# Minibinder interface review: SpoVG

The target is the bacterial putative septation protein SpoVG: MEITEVRIYLREEAKLKAYATITFDGSFVVHNMRVIDGKNGLFVAMPSRKKKDGTHQDIAHPITADLRKKIEEAVLSEYNKTLANPPQRPEPPAEISSPEEFSTGNLDIATDTK

The starting design is a helical minibinder of 91 residues: SSEEEEEEDEAADEAAIKALLAEFADLVSENGPTYASDPAINLAFDIVQGPISDEEAIEDLKDAIKKVDPKYRPVLRRMLRVVERRAARRS

Predicted complex (target, then binder):
């Protein structure tokens, strides 16, 4: 199982630093991971939600420590890269804090000097 | 002055919930995040910023308190009390 893409959606908050998505094998995507700044450093929380029927639902999580570590390393590596070179026009995250700020999601494929 | 007091109480509750979220995030960081802590930390963020109702949050907090490691229970109980107070004022 290979991590083939990580996308970071930065936040300007004290504890919630970013949302993240991961793509495995170019074929399966997991949304709504959170990059959280804790006392002993950044960590990644996996998505989970309570369902309408009152039962808990883990949306997705690794079942081995090795995969959890691999996911965290990949997400945090991309987070640090994104901090160094913030995207000019980030795509909307799966969860949005400010909807009106996403009006320009399309960047041209060619380098634009505008 | 009672309208001003209600606004101050709402702001105080919101600030308290945010501070408790920060405290909880620190506790999770100190102890290493696990599958058991992830639902509770995500719930805490949803209470601050998400779409869940206070009634939903109360039910979820009671459940989380039963399931988490005892080290997390005090901060979640404090959060529960603040959410219950906020819910009573809004209802």
């Amino acid at each position: 199982m290979e991590i083939t893409e990580v996308r970071i959606y930065l936040r300007e908050e004290a504890k919630l630093k970013a949302y993240a998505t991961i793509t495995f094998d170019g074929s399966f995507v997991v949304h709504n991971m959170r990059v959280i700044d804790g006392k002993n450093g950044l960590f990644v929380a996996m998505p989970s939600r309570k369902k309408k029927d009152g039962t808990h639902q883990d949306i997705a999580h690794p079942i081995t420590a090795d995969l959890r570590k691999k996911i965290e390393e990949a997400v945090l590596s991309e987070y640090n890269k994104t901090l160094a070179n913030p995207p000019q026009r980030p795509e909307p995250p799966a969860e949005i804090s400010s909807p009106e700020e996403f009006s320009t999601g399309n960047l041209d494929i060619a380098t634009d000097t505008k | 002055s009672s309208e001003e007091e209600e606004e101050e109480d709402e702001a105080a509750d919101e600030a308290a919930i945010k501070a408790l979220l920060a405290e909880f995030a620190d506790l999770v960081s100190e102890n290493g995040p696990t599958y058991a802590s992830d639902p509770a930390i995500n719930l805490a963020f949803d209470i601050v910023q998400g779409p869940i109702s206070d009634e939903e949050a109360i039910e979820d907090l009671k459940d989380a308190i039963k399931k988490v490691d005892p080290k997390y229970r005090p901060v979640l109980r404090r959060m529960l009390r603040v959410v219950e107070r906020r819910a009573a004022r809004r209802s």

## The site

The site spans several target strands and loops, with a helical edge at Arg68. Binder helix 1 lies against the target's Lys15, Lys39 and Phe43. Helix 2 crosses the strands near target Arg34 and Ile36, and helix 3 reaches target Lys50 and His56.

All structures and outcomes here come from computation, not experiment. Each round mutates the template, meaning the best design so far, and is compared with it.

## Helix 1 and the Lys39 loop

Round 1 makes Asp26Gln, which is predicted to be strongly detrimental to binding. Binder Asp26 forms a salt bridge with target Lys15 and hydrogen-bonds to the backbone of target Lys39. Glutamine is longer and uncharged, and either difference could matter. The variant has no reliable pose, so its contacts are unknown.

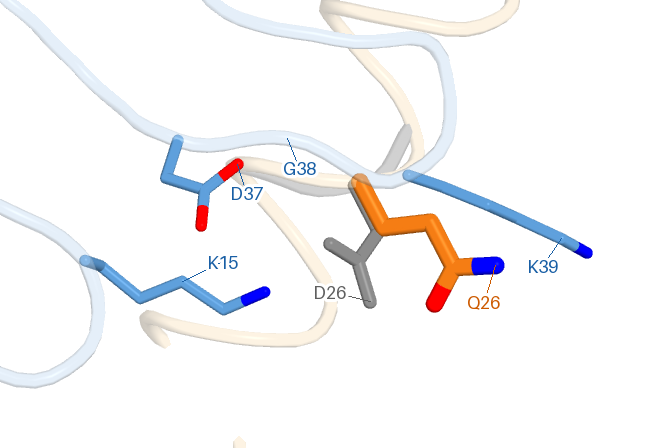
Asp26Gln overlaid on the template pose near target Lys15 and Lys39, with the old side chain gray, the new one orange and target residues blue. Here and below, any dashes link polar atoms that lie close in one sampled model; the text goes by what most predictions agree on, which may be fewer bonds.

Once Ser29Ile is made in round 2, the modelled interaction is severely undermined. The binder's serine nestles against target Gly38 and Phe43 and hydrogen-bonds to the backbone of Asn40 and Gly41. Isoleucine lacks the hydroxyl and probably crowds this turn; no convincing complex emerges.

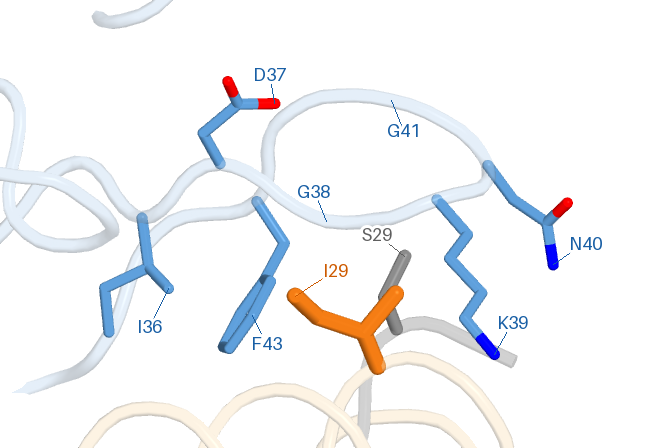
Ser29Ile beside target Gly38, Asn40, Gly41 and Phe43.

## Helix 2 and the flanking contacts

The Tyr35Ile variant of round 3, modelled with the target, is seemingly a much weaker binder. At the start of binder helix 2, tyrosine lies against target His61, Pro62 and Ile63 and hydrogen-bonds to the Pro62 backbone. Isoleucine may be too short to reach them, and the variant's placement is uncertain.

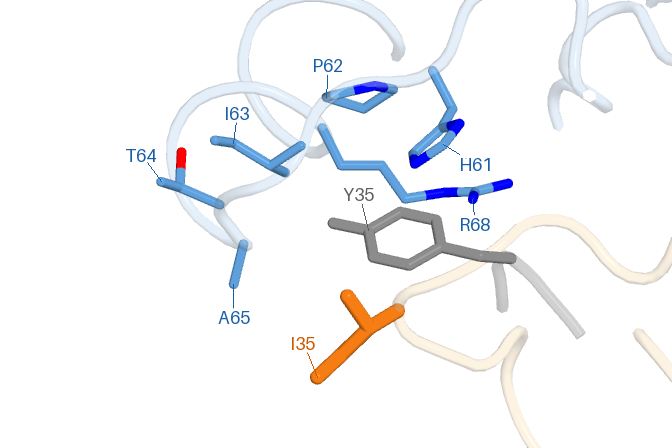
Tyr35Ile overlaid on the template pose near target His61, Pro62 and Ile63.

In round 4, Thr34Gln produces far looser predicted binding, with no dependable pose. This binder loop threonine only grazes target Arg68, so contacts do not explain the loss. It may help shape the turn into helix 2.

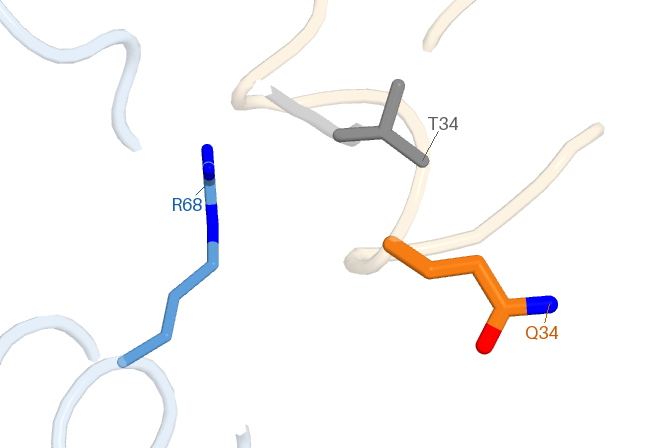
Thr34Gln overlaid on the template pose near target Arg68.

Round 5 combines Asp38Lys/Asp60Thr, a pair predicted to be highly detrimental. Binder Asp38, in helix 2, pairs with target Arg68 and hydrogen-bonds to the Met46 backbone, while binder Asp60, in helix 3, pairs with target Lys50. Both salt bridges become impossible, and lysine would face a like charge. No pose is trustworthy, and neither mutation can be blamed alone.

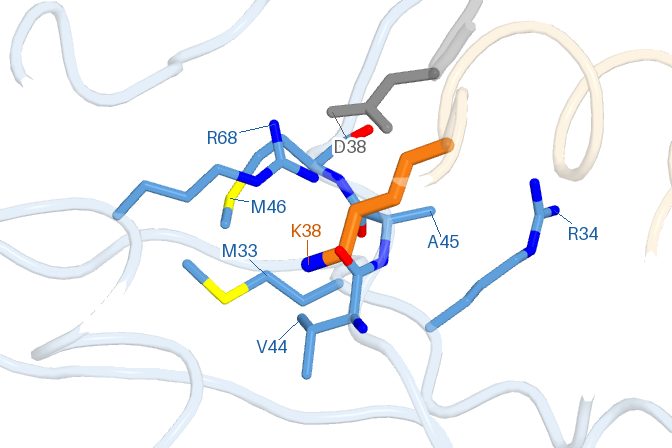
Asp38Lys overlaid on the template pose near target Ala45, Met46 and Arg68.

With Asp26Glu in round 6, the computed interaction is badly undermined and the pose unresolved. Glutamate keeps the charge that faces target Lys15, yet fares like glutamine. Both are longer than aspartate, suggesting that only a short side chain fits between target Lys15 and the Lys39 backbone.

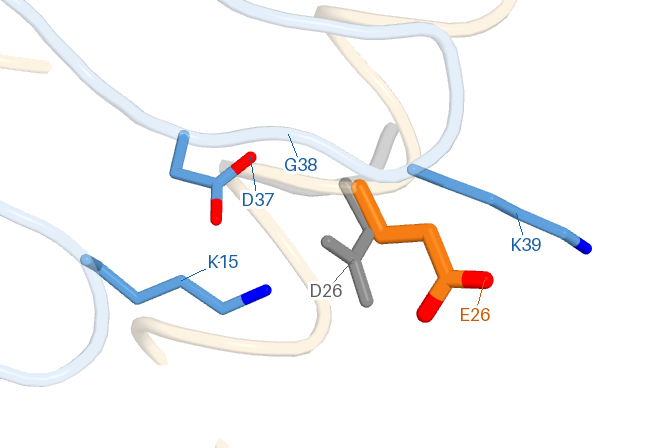
Asp26Glu overlaid on the template pose near target Lys15 and Lys39.

Round 7 models Tyr35Val, seemingly a far weaker binder with no settled position. Like isoleucine, valine is short, branched and nonpolar, and presumably cannot span the gap to target His61.

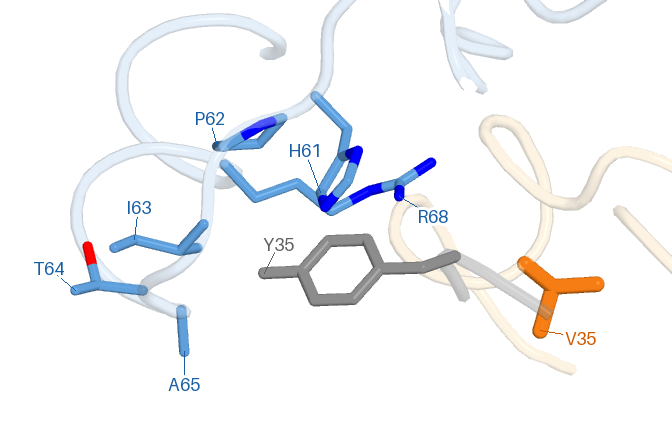
Tyr35Val overlaid on the template pose near target His61, Pro62 and Ile63.

Asp60Ala, in round 8, gives much looser predicted binding and no credible pose. Alanine cannot keep the salt bridge to target Lys50 or offer a side-chain hydrogen bond instead, so this binder position may need a polar group.

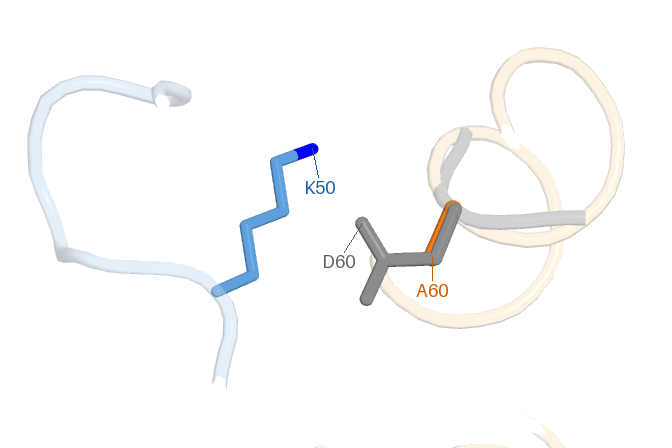
Asp60Ala overlaid on the template pose near target Lys50.

In round 9, Tyr35Arg is predicted to be beneficial. Arginine keeps the contact with target His61 but gives up Pro62 and Ile63. Its reach, which isoleucine and valine lack, may be what counts. Elsewhere, binder Ser29, Pro33 and Asp60 gain contacts with target Asn40, Arg68 and His56, respectively, while binder Glu30 stops packing on Lys39 and binder Asn42 loses its backbone hydrogen bond to Arg34. This variant becomes the template.

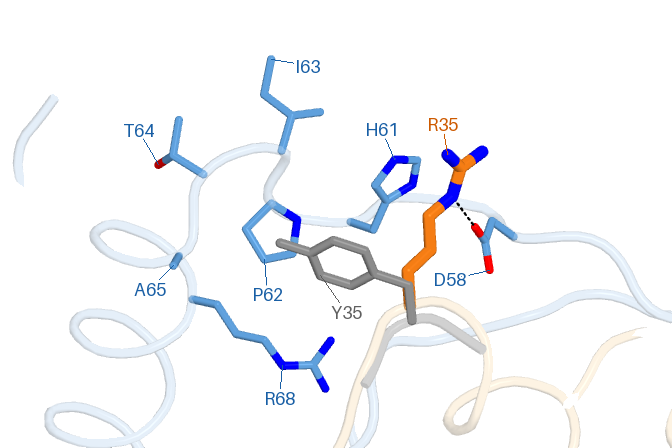
Tyr35Arg with target Asp58, His61, Pro62 and Ile63.

## The central strands and the His56 region

Once round 10 introduces Asn42Asp, the predicted interaction is greatly undermined and cannot be placed reliably. Binder Asn42, midway along helix 2, hydrogen-bonds to target Arg34, Ser48 and the Met46 backbone. Aspartate has the same shape but cannot donate a side-chain hydrogen bond, which this network probably requires.

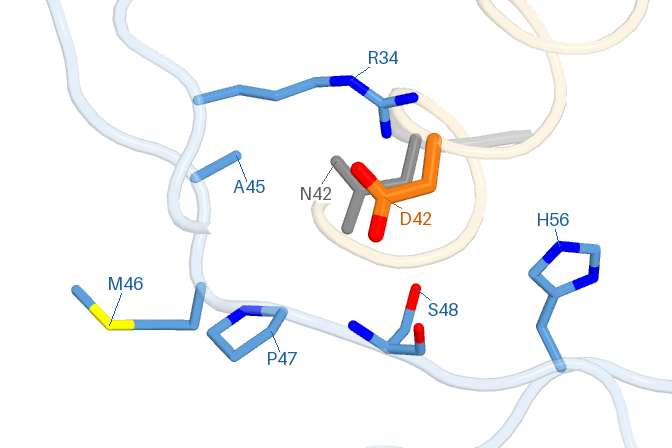
Asn42Asp overlaid on the template pose near target Arg34, Met46 and Ser48.

The modelled Asp60Ser variant of round 11 is seemingly a stronger binder. In the current template, binder Asp60 rests against target Gly54 and His56, without its earlier salt bridge. Serine instead hydrogen-bonds to the Gly54 backbone, something alanine's side chain cannot do, although alanine was tried on a different template. Ser60 is carried forward.

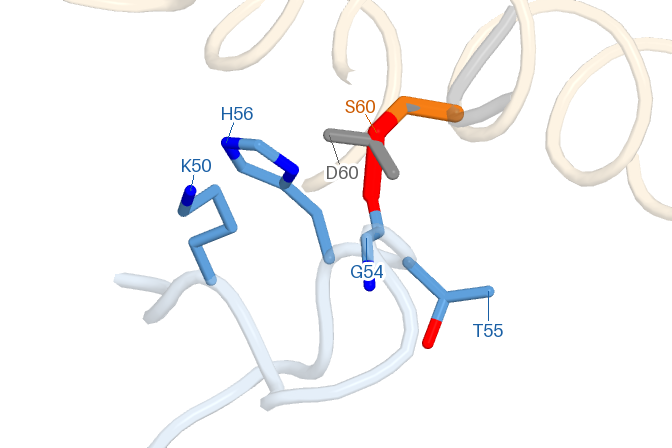
Asp60Ser with target Lys50, Gly54 and His56.

In round 12, Pro33Met leads to far looser computed binding, with no clear pose. The binder's loop proline sits against target Phe43 and Arg68. Flexible methionine likely sacrifices both that compact fit and the loop's rigidity.

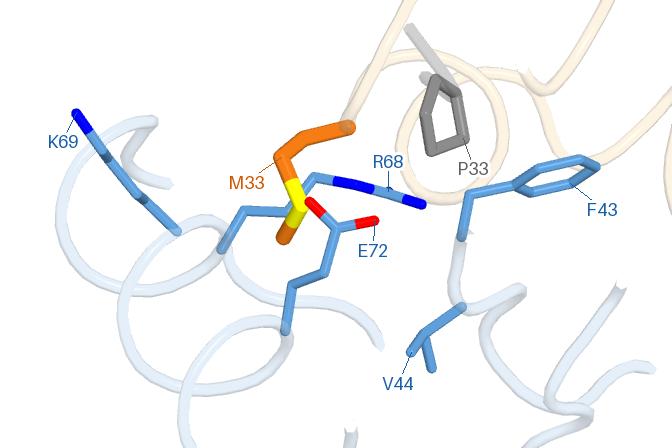
Pro33Met overlaid on the template pose near target Phe43 and Arg68.

Round 13 makes Pro39Val, predicted to be beneficial for binding. In binder helix 2, proline touches target His56, whereas valine touches both His56 and Asp58. Binder Arg35 also reaches target Asp58, and binder Glu30 forms a salt bridge with target Lys39. Valine may fill this spot better or let the helix settle differently, and it joins the template.

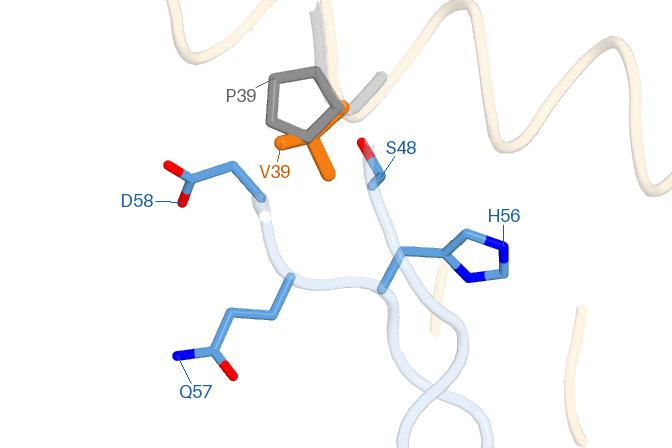
Pro39Val near target His56 and Asp58, with the old binder overlaid on the new pose.

## Contacts across the three interface helices

With Ala22Gln/Asp38Glu in round 14, the modelled interaction is sharply undermined. Binder Gln22, in helix 1, still touches target Lys15, and Glu38 keeps aspartate's contacts with target Ala45, Met46 and Arg68. However, binder Glu30 loses its salt bridge to Lys39, and binder Pro33 leaves Arg68. The longer side chains may displace the binder, but their effects cannot be separated.

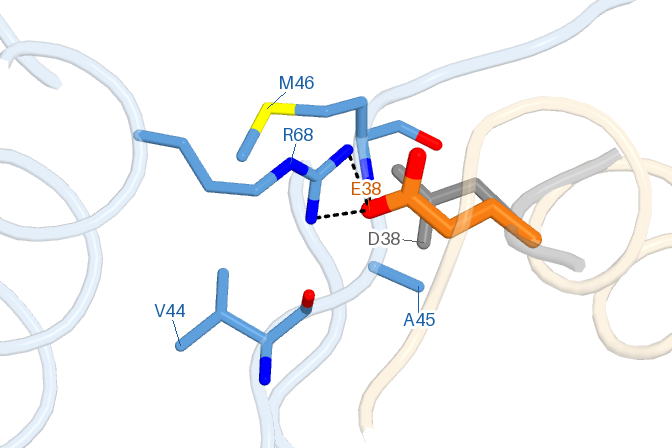
Asp38Glu with target Ala45, Met46 and Arg68.

Round 15 models Leu43Val/Glu56Asp, seemingly a stronger binder. In helix 2, binder Val43 keeps leucine's contact with target His56. In helix 3, binder Asp56 retains the salt bridge to target Lys50 and now packs against Lys50 and Gly54. Binder Ile41 and Ser60 also gain contacts with target Phe43 and His56, respectively. Shorter side chains may allow a closer approach, though the credit belongs to the pair. Both are kept.

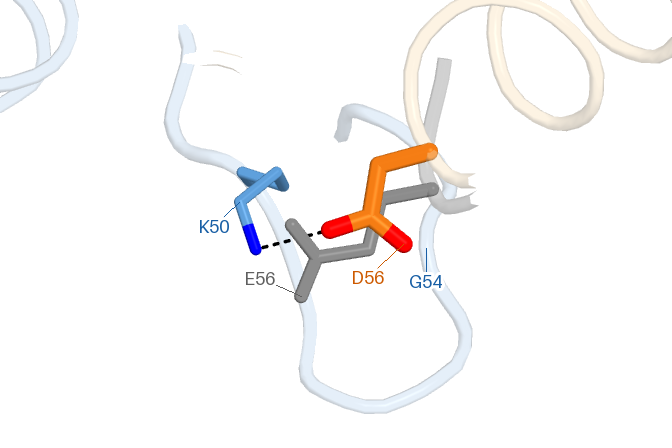
Glu56Asp with target Lys50 and Gly54.

In round 16, Val28Ile/Glu84Arg produces roughly equivalent predicted binding. Binder Ile28, in helix 1, touches target Phe43 as valine does, while position 84 in helix 4 has no persistent target contact either way. Binder Leu21 gains a contact with target Lys15, but binder Ile41 loses Phe43, perhaps an even trade. The template is unchanged.

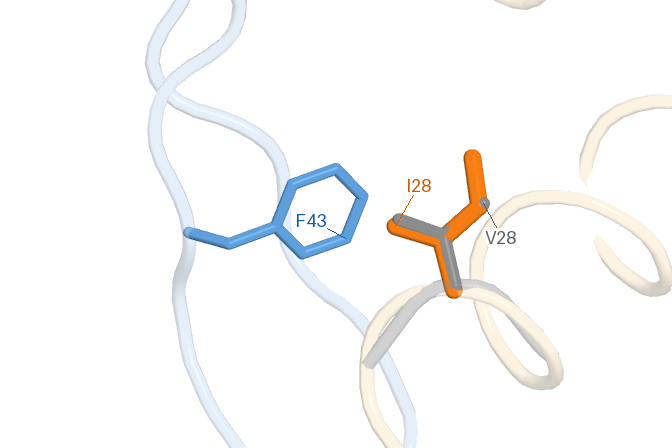
Val28Ile beside target Phe43.

## What SpoVG wants from a binder

The best design comes from round 15 and carries Tyr35Arg/Pro39Val/Leu43Val/Glu56Asp/Asp60Ser. It has a confidently modelled interface and is predicted to bind far better than the start.

Its sequence is: SSEEEEEEDEAADEAAIKALLAEFADLVSENGPTRASDVAINVAFDIVQGPISDEDAIESLKDAIKKVDPKYRPVLRRMLRVVERRAARRS

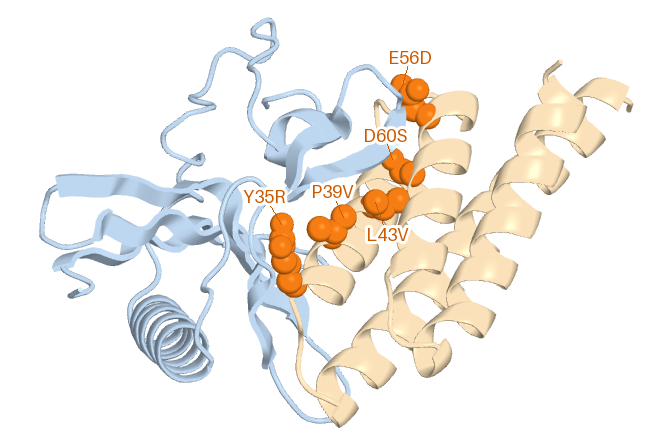
The whole final complex, with the target pale blue, the binder pale orange and side chains that differ from the start as orange spheres.

Along helix 1 and the following loop, the predictions favor compact binder residues: Asp26 between target Lys15 and Lys39, Ser29 against the Asn40 turn, and Pro33 and Thr34 near Arg68.

In helix 2, they favor a long side chain at binder position 35, where arginine ultimately forms a salt bridge with target Asp58. Binder Asp38 pairs with target Arg68, and Asn42 supplies an amide for target Arg34, Met46 and Ser48. Binder Ile41 and Phe45 cover target Ile36, and binder Asp46 pairs with Arg34, though these positions are never varied.

Around target Lys50, Gly54 and His56, small side chains fare best in the models: valine at binder positions 39 and 43, aspartate at 56 and hydrogen-bonding serine at 60, with 43 and 56 tested only together.

The predictions argue against lengthening binder Asp26, enlarging Ser29, Pro33 or Thr34, placing short hydrophobic residues at 35, making 42 acidic, or stripping the polar group from 60. Changing Asp38 also looks risky, although that evidence comes only from paired mutations.